# Refining a minibinder against an ECF sigma factor

The target is an RNA polymerase sigma-70 factor of the ECF subfamily from Bacillota, one of the proteins that direct bacterial RNA polymerase to particular promoters. The sequence used here may cover only part of the protein. Its binding site is largely helical, with hydrophobic side chains bordered by lysines and an arginine.

All structures and binding effects described here are computed, and none has been measured.

Target sequence: MSDGSGSYSRFLSGDRDAIDEVIKDYKDGLIYYIYSIIGDMELSEEAAIDVFIKLYVDKPVFNGNSAFKTWLYTIGRNKAFDIQRKRSRIPEISLDGAYSVPTGENIEQNYLQQEKCSMLRLAVSKLKPEYSQILCLIYFENFDNTEAGKIMKKSSKQIRDLLYRAKNALKRELEKEDAEYDGL

Starting minibinder, 65 residues: MSLADMVEDFFDFFDEFFDGSEDYDPDNPERNRRALARAFREKGGDPSAAELVLAFFGDPSALAQ

Structure prediction before any mutation:
């Protein structure tokens, strides 16, 4: 994976193809971070595309006060809130999203893994947006507390406190799902 | 072991592993994640539970599926 600030700098200097390196390296992670806010995959893909269009058209300055990934995710967060504000919708569970279900060699094990993964996705979808965001930034996108704080405009202490609350909230949601699952 | 317990165990392991680990490198998150995944499997936890949680939290696409 190339350094995103280097690729972006080359793009700003006239190497138009360098923006494709930024998109290739950051698009998927950015979509999933935005999804942790919006809860709708189609809108999240649109938001991520709009972020890269903004880089291509507006060519905002990256001044290096943060890591490039952090700066990019801050732009993505702002776009996600703009979309959420315009829609005024309660986030929906995206269980009807199209993904390939493996029909692999271990069908029973693959089925159990997909069931547990669906339960975990459902529980995360029920969390407050700040909880879903911090779990995504720390555990999925591998930011440390300081860089996550730059994205969410919080101190490292606030991030640690938020993460603690997010983990407890997720545990409670999963416990509710376990009880409902057993009851069926 | 319930899914809630597996996820809590993973988070506790993740936090303890990096709190005291000499392998923790704040400038190299991918190395930290690989070290975590290896250490969790070597500890002898439930292989299917460990694989589920590590795949879900180590693969951003899991949120979309």
């Amino acid at each position: 994976m190339s350094d995103g600030s280097g690729s972006y700098s080359r793009f700003l200097s006239g190497d138009r193809d360098a923006i494709d390196e930024v998109i290739k390296d950051y698009k998927d992670g950015l979509i999933y971070y935005i999804y942790s806010i919006i809860g709708d995959m189609e809108l999240s893909e649109e938001a991520a595309i709009d972020v890269f269009i903004k880089l291509y058209v507006d060519k905002p300055v990256f001044n290096g006060n943060s890591a490039f990934k952090t700066w990019l995710y801050t732009i993505g967060r702002n776009k996600a809130f703009d979309i959420q504000r315009k829609r005024s919708r309660i986030p929906e569970i995206s269980l009807d999203g199209a993904y390939s279900v493996p029909t692999g060699e271990n069908i029973e094990q693959n089925y159990l893994q997909q069931e547990k993964c669906s339960m975990l996705r459902l529980a995360v979808s029920k969390l407050k947006p700040e909880y879903s965001q911090i779990l995504c930034l720390i555990y999925f996108e591998n930011f440390d507390n300081t860089e996550a704080g730059k994205i969410m405009k919080k101190s490292s202490k606030q991030i640690r406190d938020l993460l603690y609350r997010a983990k407890n909230a997720l545990k409670r949601e999963l416990e509710k799902e376990d009880a409902e699952y057993d009851g069926l | 072991m319930s899914l809630a317990d597996m996820v809590e165990d993973f988070f506790d392991f993740f936090d303890e592993f990096f709190d005291g680990s000499e392998d923790y490198d704040p400038d190299n998150p991918e190395r930290n994640r690989r070290a975590l995944a290896r250490a969790f499997r070597e500890k002898g936890g439930d292989p299917s539970a460990a694989e589920l949680v590590l795949a879900f939290f180590g693969d951003p696409s899991a949120l979309a599926q």

In the starting model, the binder's first helix lies along target Tyr139, Lys167, Leu170, Lys171 and Leu174. Its third helix covers target Cys117, Leu120 and Phe140, and its tail reaches target Tyr32 and Tyr35. Each design makes substitutions in the current lead, the best sequence so far, and is compared with it. Substituted residues always belong to the binder.

## The helices around target Tyr139

Design 1 combines Met6 to Gln, Phe11 to Met and Phe14 to Tyr, all in the first helix. Engineered into the starting binder, these substitutions are predicted to tighten binding. Position 6 only grazes target Lys116 before and after, and Met11 keeps the contacts of Phe11 with target Tyr139, Lys167 and Leu170. Tyr14 still rests against target Tyr139, but also meets Ile138 and forms a hydrogen bond to its backbone. The binder shifts and gives up some tail contacts. The new hydrogen bond may help, though this design cannot separate the substitutions. All three carry forward into the current lead.

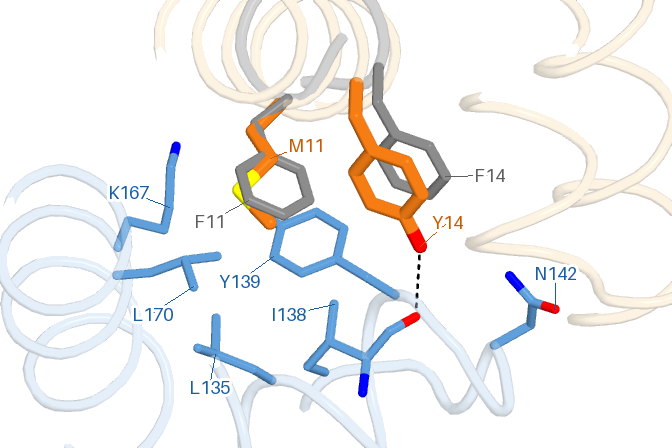
Phe11 to Met and Phe14 to Tyr near target Ile138, Tyr139, Lys167 and Leu170, with old side chains in gray, new ones in orange and target residues in blue. Here and below, any dashes link polar atoms that lie close in one sampled model; the text goes by what most predictions agree on, which may be fewer bonds.

Design 2 makes Met11 to Pro, Asp15 to Asn and, in the third helix, Phe56 to Leu. In their presence, predicted binding appears greatly diminished, and no reliable bound arrangement emerges. Each could be costly. Proline disrupts helices, Asn lacks the charge that pairs Asp15 with target Lys167, and Leu offers less surface than Phe to target Leu120, Tyr139 and Phe140.

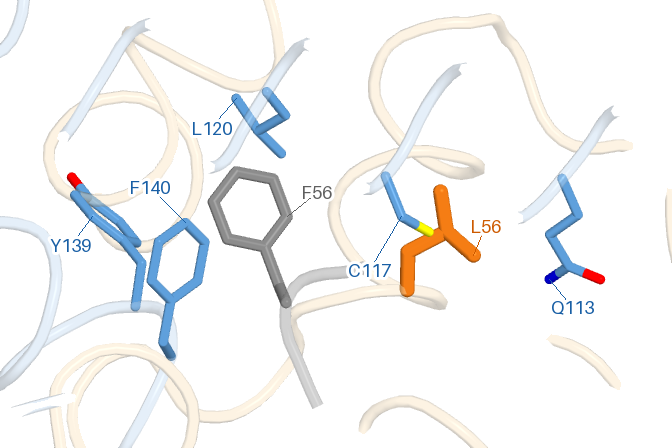
Phe56 to Leu, laid onto the earlier design's pose, near target Leu120, Tyr139 and Phe140.

Design 3 changes only Tyr14 to Phe. For this variant, predicted binding probably deteriorates. The ring stays against target Tyr139, but loses its contact with Ile138 and the backbone hydrogen bond, and the binder shifts. Since only a hydroxyl is removed, that group likely helps anchor the first helix. Tyr14 stays.

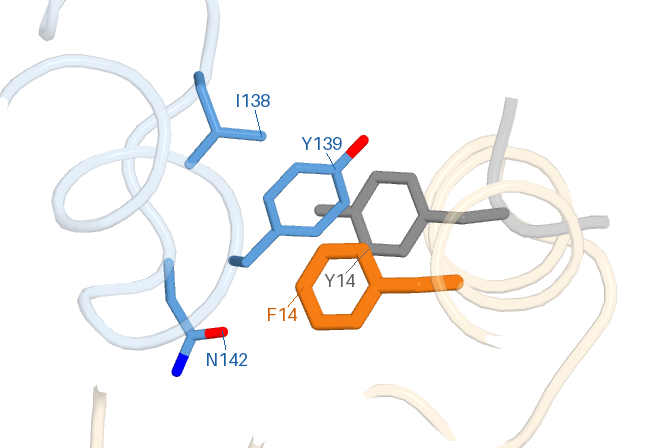
Tyr14 to Phe beside target Ile138, Tyr139 and Asn142.

Design 4 replaces Ala55 with Trp in the third helix. Engineered into the current lead, the substitution is predicted to preserve binding. Both side chains touch target Cys117, and the large indole finds no further partner. There seems to be room here but little to gain, and Ala55 remains.

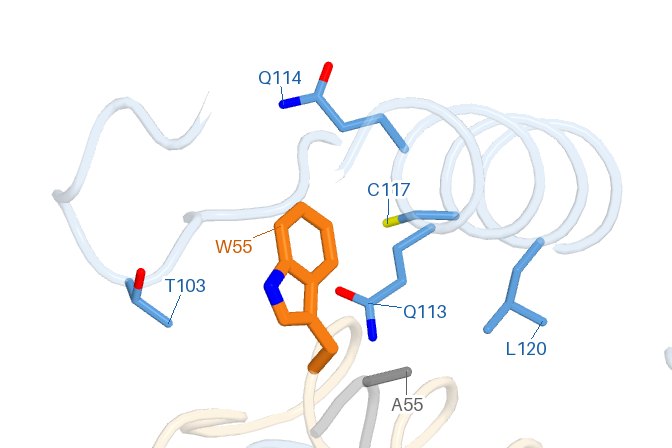
Ala55 to Trp near target Gln113, Gln114 and Cys117.

Design 5 changes Met11 to His. In the presence of His11, predicted binding appears diminished, and the binder cannot be placed with confidence. Met11 lies among target Tyr139, Leu170 and Lys167, whose side chain has a long hydrocarbon stem. A polar imidazole plausibly suits these surroundings less well than methionine does.

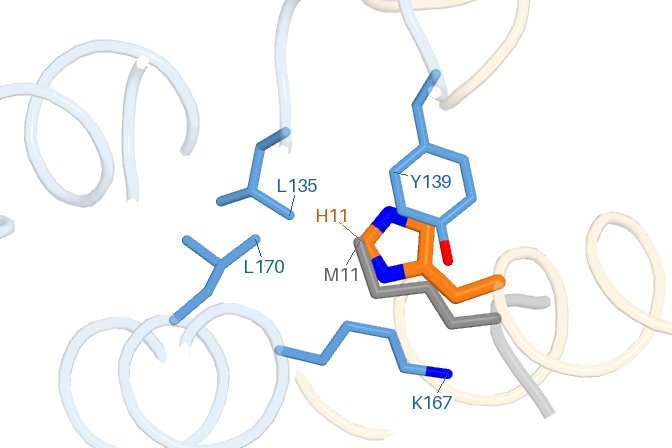
Met11 to His among target Leu135, Tyr139, Lys167 and Leu170.

## The hydrophobic patch and its edges

Design 6 combines Leu3 to Asn, in the first helix, with Leu54 to Met and Phe56 to Asn, in the third. For this variant, modelled binding probably deteriorates. Position 3 still touches target Met119, and position 54 has no lasting contact in either form. The binder moves, and Asn56 leaves target Leu120, Tyr139 and Phe140 for Ser118 and a hydrogen bond between its own backbone and Arg121. Losing the aromatic ring from that patch is a reasonable explanation, though it is not tested alone.

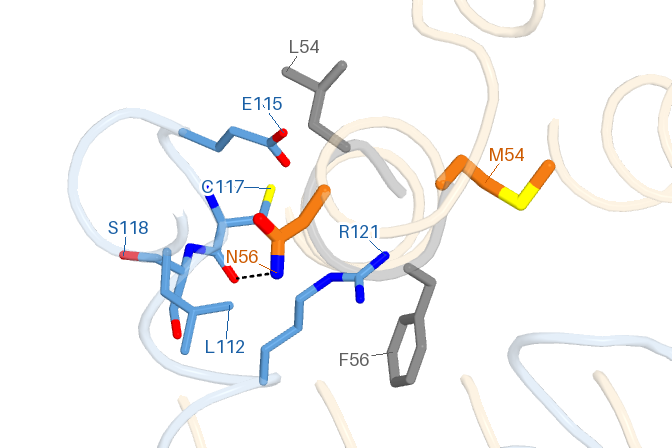
Phe56 to Asn and Leu54 to Met, with the old binder laid onto the new pose, near target Cys117, Ser118 and Arg121.

Design 7 makes Met11 to Tyr, Asp27 to Ile and Phe56 to Tyr. Engineered into the current lead, the set is predicted to loosen binding, and it yields no dependable model of the complex. Asp27 is a loop residue that only brushes target Met1. The other two substitutions bring hydroxyls into largely hydrophobic contacts, where they may lack hydrogen-bond partners.

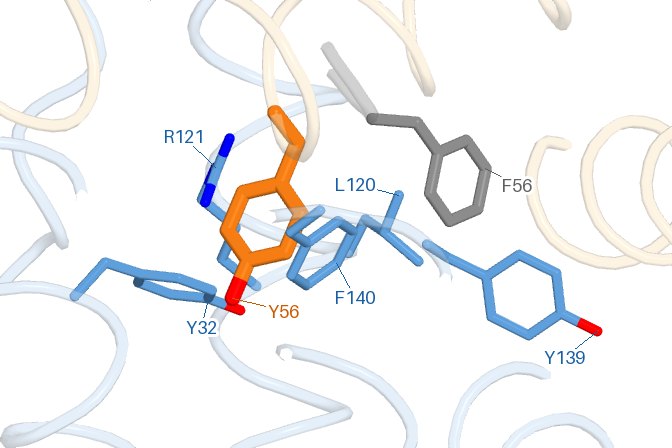
Phe56 to Tyr, laid onto the earlier design's pose, near target Leu120, Arg121, Tyr139 and Phe140.

Design 8 changes Leu3 to Tyr. In the presence of Tyr3, predicted binding appears unaffected. The side chain trades target Met119 for Lys116 and Leu174, and forms a hydrogen bond to the Lys116 backbone. Binder Asp5 gains a salt bridge with target Lys171 but also approaches the like-charged Glu175. These changes may roughly cancel, and Leu3 is retained.

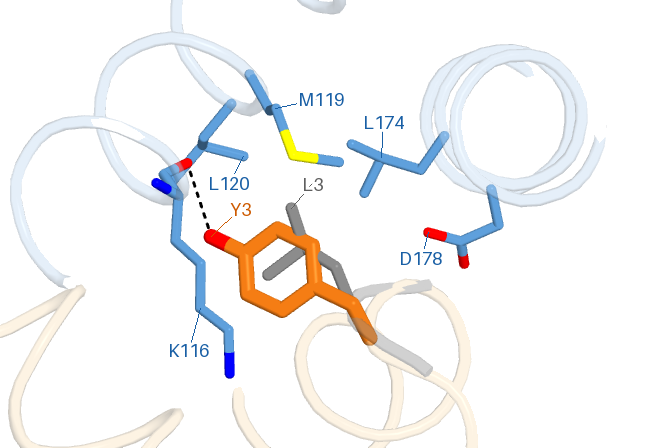
Leu3 to Tyr near target Lys116, Met119 and Leu174.

Design 9 combines Ser2 to Thr, Met11 to Ile and Pro29 to Val. For this variant, predicted binding probably persists unchanged. Position 2, just before the first helix, and position 29, in the second, stay at the fringe of the interface. Ile11 keeps target Tyr139 and Lys167 but not Leu170. Binder Gln6 gains a hydrogen bond to target Lys116, while binder Asp12 loses its salt bridge with target Lys167. Another nonpolar residue thus seems acceptable at position 11, at least in this combination, but none of the substitutions is kept.

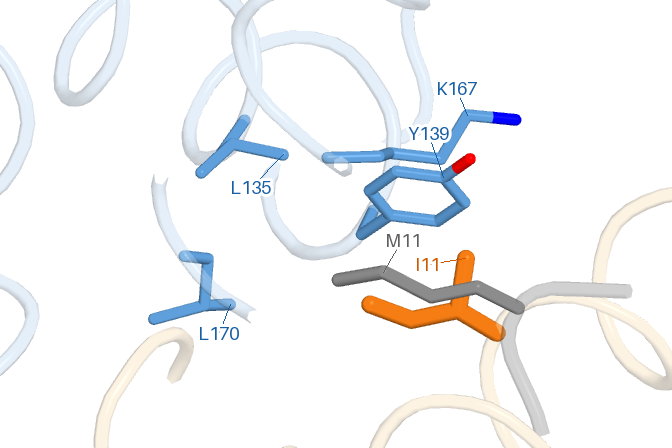
Met11 to Ile among target Leu135, Tyr139, Lys167 and Leu170.

Design 10 makes Met11 to Arg, Pro26 to Gly and Ser48 to Pro. Engineered into the current lead, these are predicted to loosen binding severely, leaving the binder without a credible position. Arg11 would bring a positive charge to a hydrophobic spot beside target Lys167. Pro26 has no stable target contact and Ser48 only skims target Lys116, but glycine could slacken the loop and proline could strain the third helix. The blame cannot be divided among them.

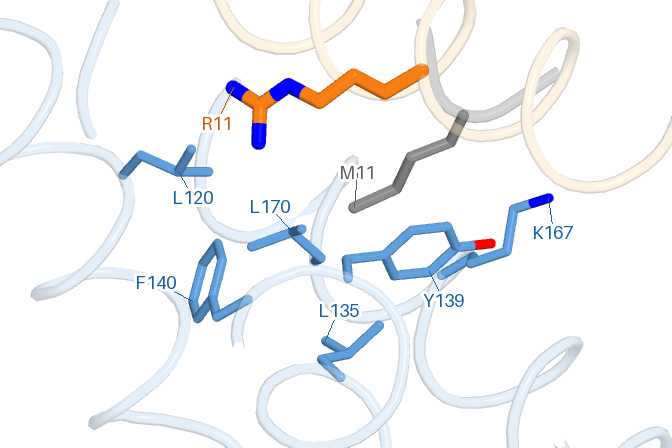
Met11 to Arg, laid onto the earlier design's pose, near target Tyr139, Lys167 and Leu170.

## The lysines along the rim

Design 11 changes Glu8 to Trp in the first helix. In the presence of Trp8, predicted binding appears unaffected. The salt bridge from Glu8 to target Lys171 gives way to an indole spread across target Tyr164, Lys167, Asn168 and Lys171. As the binder shifts, its Asp5 pairs with target Lys171, its Asp12 parts from target Lys167, and its Tyr14 no longer nestles against target Ile138. The added surface seems only to offset the losses, so Glu8 stays.

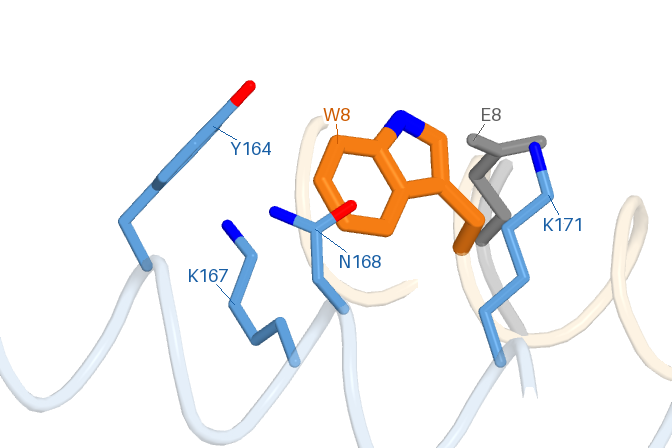
Glu8 to Trp beside target Tyr164, Lys167, Asn168 and Lys171.

Design 12 changes Ser48 to Glu in the third helix. For the Glu48 variant, predicted binding probably improves, and by a large margin. Direct contacts do not explain this, since Ser48 grazes target Lys116 and Glu48 merely grazes target Gln113. The binder does resettle, bringing its Leu3 against target Leu120, its Asp15 more snugly against target Tyr139, and its Asn32 into a hydrogen bond with target Asn142. Glutamate might stabilize the helix or be drawn toward target Lys116, although no salt bridge appears. This design becomes the current lead.

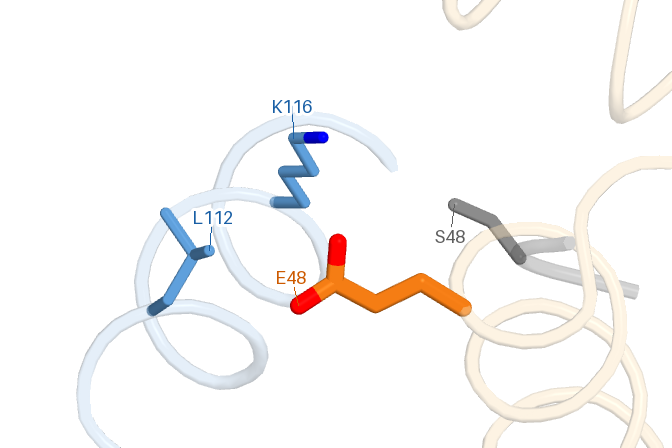
Ser48 to Glu near target Leu112 and Lys116.

## Around target Leu120 and the Tyr139 to Asn142 stretch

Design 13 combines Glu8 to Leu, Tyr14 to Phe and, in the tail, Ala64 to Ser. Engineered into the current lead, these are predicted to loosen binding sharply. Leu8 touches target Lys167 and Lys171 but cannot form a salt bridge, and Ser64 keeps target Tyr35 while losing Tyr32. Phe14 forfeits the hydrogen bonds that Tyr14 now makes to target Asn142 and the Ile138 backbone. Binder Asn32 and Arg33 lose hydrogen bonds as well. The result agrees with design 3, though the other substitutions may add to the cost.

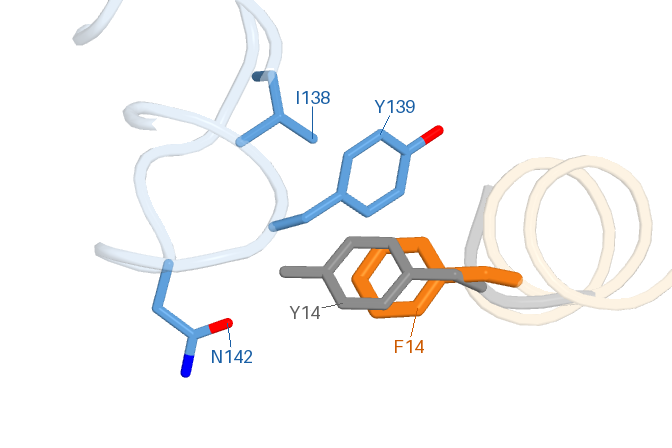
Tyr14 to Phe near target Ile138, Tyr139 and Asn142.

Design 14 makes Leu3 to Met, Asp15 to Glu and, in the third helix, Phe57 to Tyr. In their presence, predicted binding appears greatly diminished, with no trustworthy pose. The substitutions look conservative, but each alters an established contact: Leu3 with target Met119, Leu120 and Leu174, Asp15 with target Tyr139 and Lys167, and Phe57 with target Tyr139 and Phe140. Which matters most is unresolved.

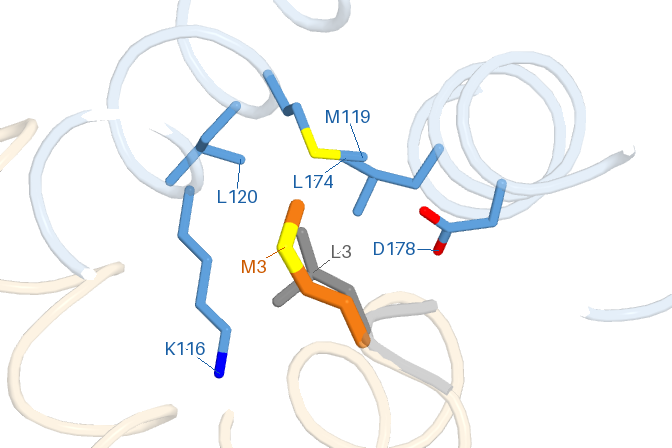
Leu3 to Met near target Met119, Leu120 and Leu174.

Design 15 changes only Leu3 to Val. For this variant, predicted binding probably deteriorates steeply. Val3 touches target Lys116 and Met119, and its backbone forms a hydrogen bond to Asp178, but it loses Leu120 and Leu174. Farther away, binder Tyr14, Asp15 and Asn32 each give up a contact. Valine is likely too short to fill this position, which fits the earlier tolerance of the larger Tyr.

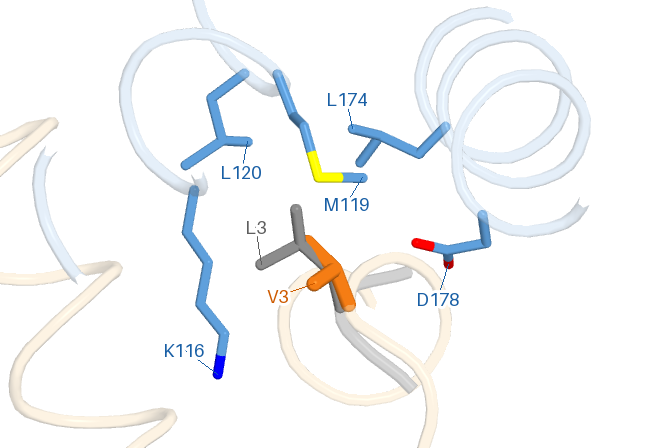
Leu3 to Val near target Lys116, Met119, Leu120, Leu174 and Asp178.

Design 16 combines Phe57 to Ile with Ser61 to Gly and Gln65 to Glu in the tail. Engineered into the current lead, the set is predicted to loosen binding substantially. Ile57 still meets target Tyr139 and Phe140, but position 61 lets go of target Tyr32 and position 65 of target Arg121. The binder shifts, and its Leu3, Arg33 and Leu52 lose contacts. A looser tail, the missing ring or both could be responsible.

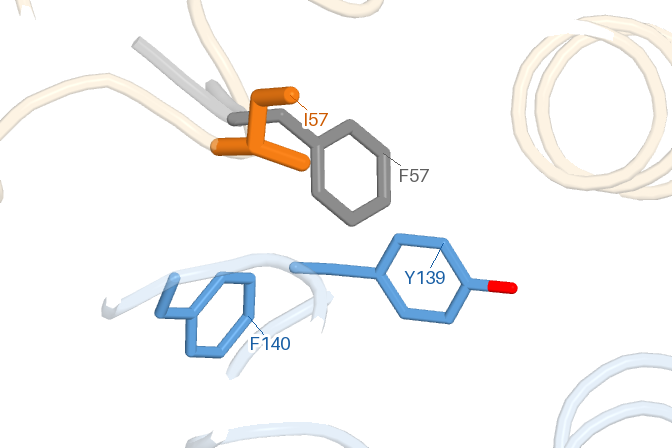
Phe57 to Ile beside target Tyr139 and Phe140.

Design 17 changes Arg33 to Tyr in the second helix. In the presence of Tyr33, predicted binding appears strongly diminished. The hydrogen bond from Arg33 to the backbone of target Phe140 is replaced by one to the backbone of Tyr139. Despite new contacts elsewhere, binder Asn32 loses its bond to target Asn142, and binder Leu52 leaves target Gln113. The long, flexible arginine probably reaches the target backbone in a way that suits its neighbors better than a rigid ring can.

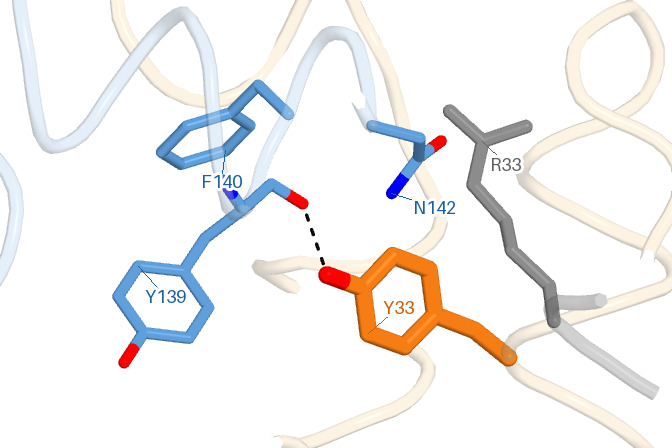
Arg33 to Tyr near target Tyr139, Phe140 and Asn142.

## What this target wants from a binder

The best design overall is design 12, which carries Gln6, Met11, Tyr14 and Glu48. It is predicted to bind far better than the starting sequence, and its interface is modelled with confidence.

Final sequence: MSLADQVEDFMDFYDEFFDGSEDYDPDNPERNRRALARAFREKGGDPEAAELVLAFFGDPSALAQ

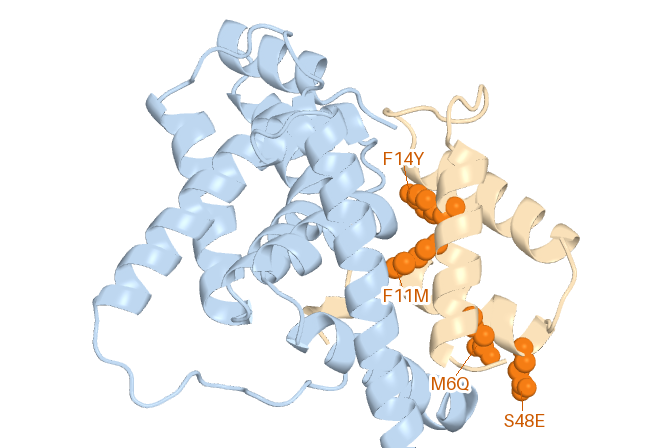
The final complex, with the target in pale blue, the binder in pale orange and side chains that differ from the start as orange spheres.

The predictions favor a hydrophobic core contributed by two helices. Binder Leu3 and Val7 cover target Leu120 and Leu174, and position 3 seems to need at least the reach of leucine. Position 11 suits a nonpolar side chain such as Met against target Tyr139 and Leu170. Binder Phe56 and Phe57 cover target Leu120, Tyr139 and Phe140. Every design that replaces either ring fares worse, though always with other substitutions present.

Around that core, the predictions favor well-placed polar groups: binder Tyr14 bonded to the target Ile138 backbone, and binder Arg33 to the target Phe140 backbone. Glu at position 48 brings the largest predicted gain despite little direct contact. The final model also pairs binder Glu8 with target Lys171 and binder Asp12 and Asp15 with target Lys167, although Trp can stand in at position 8.

The substitutions most clearly disfavored are Val at position 3, His at 11, Phe at 14 and Tyr at 33. Prolines within the helices are also suspect, while added bulk at positions 8 and 55 brings no predicted benefit.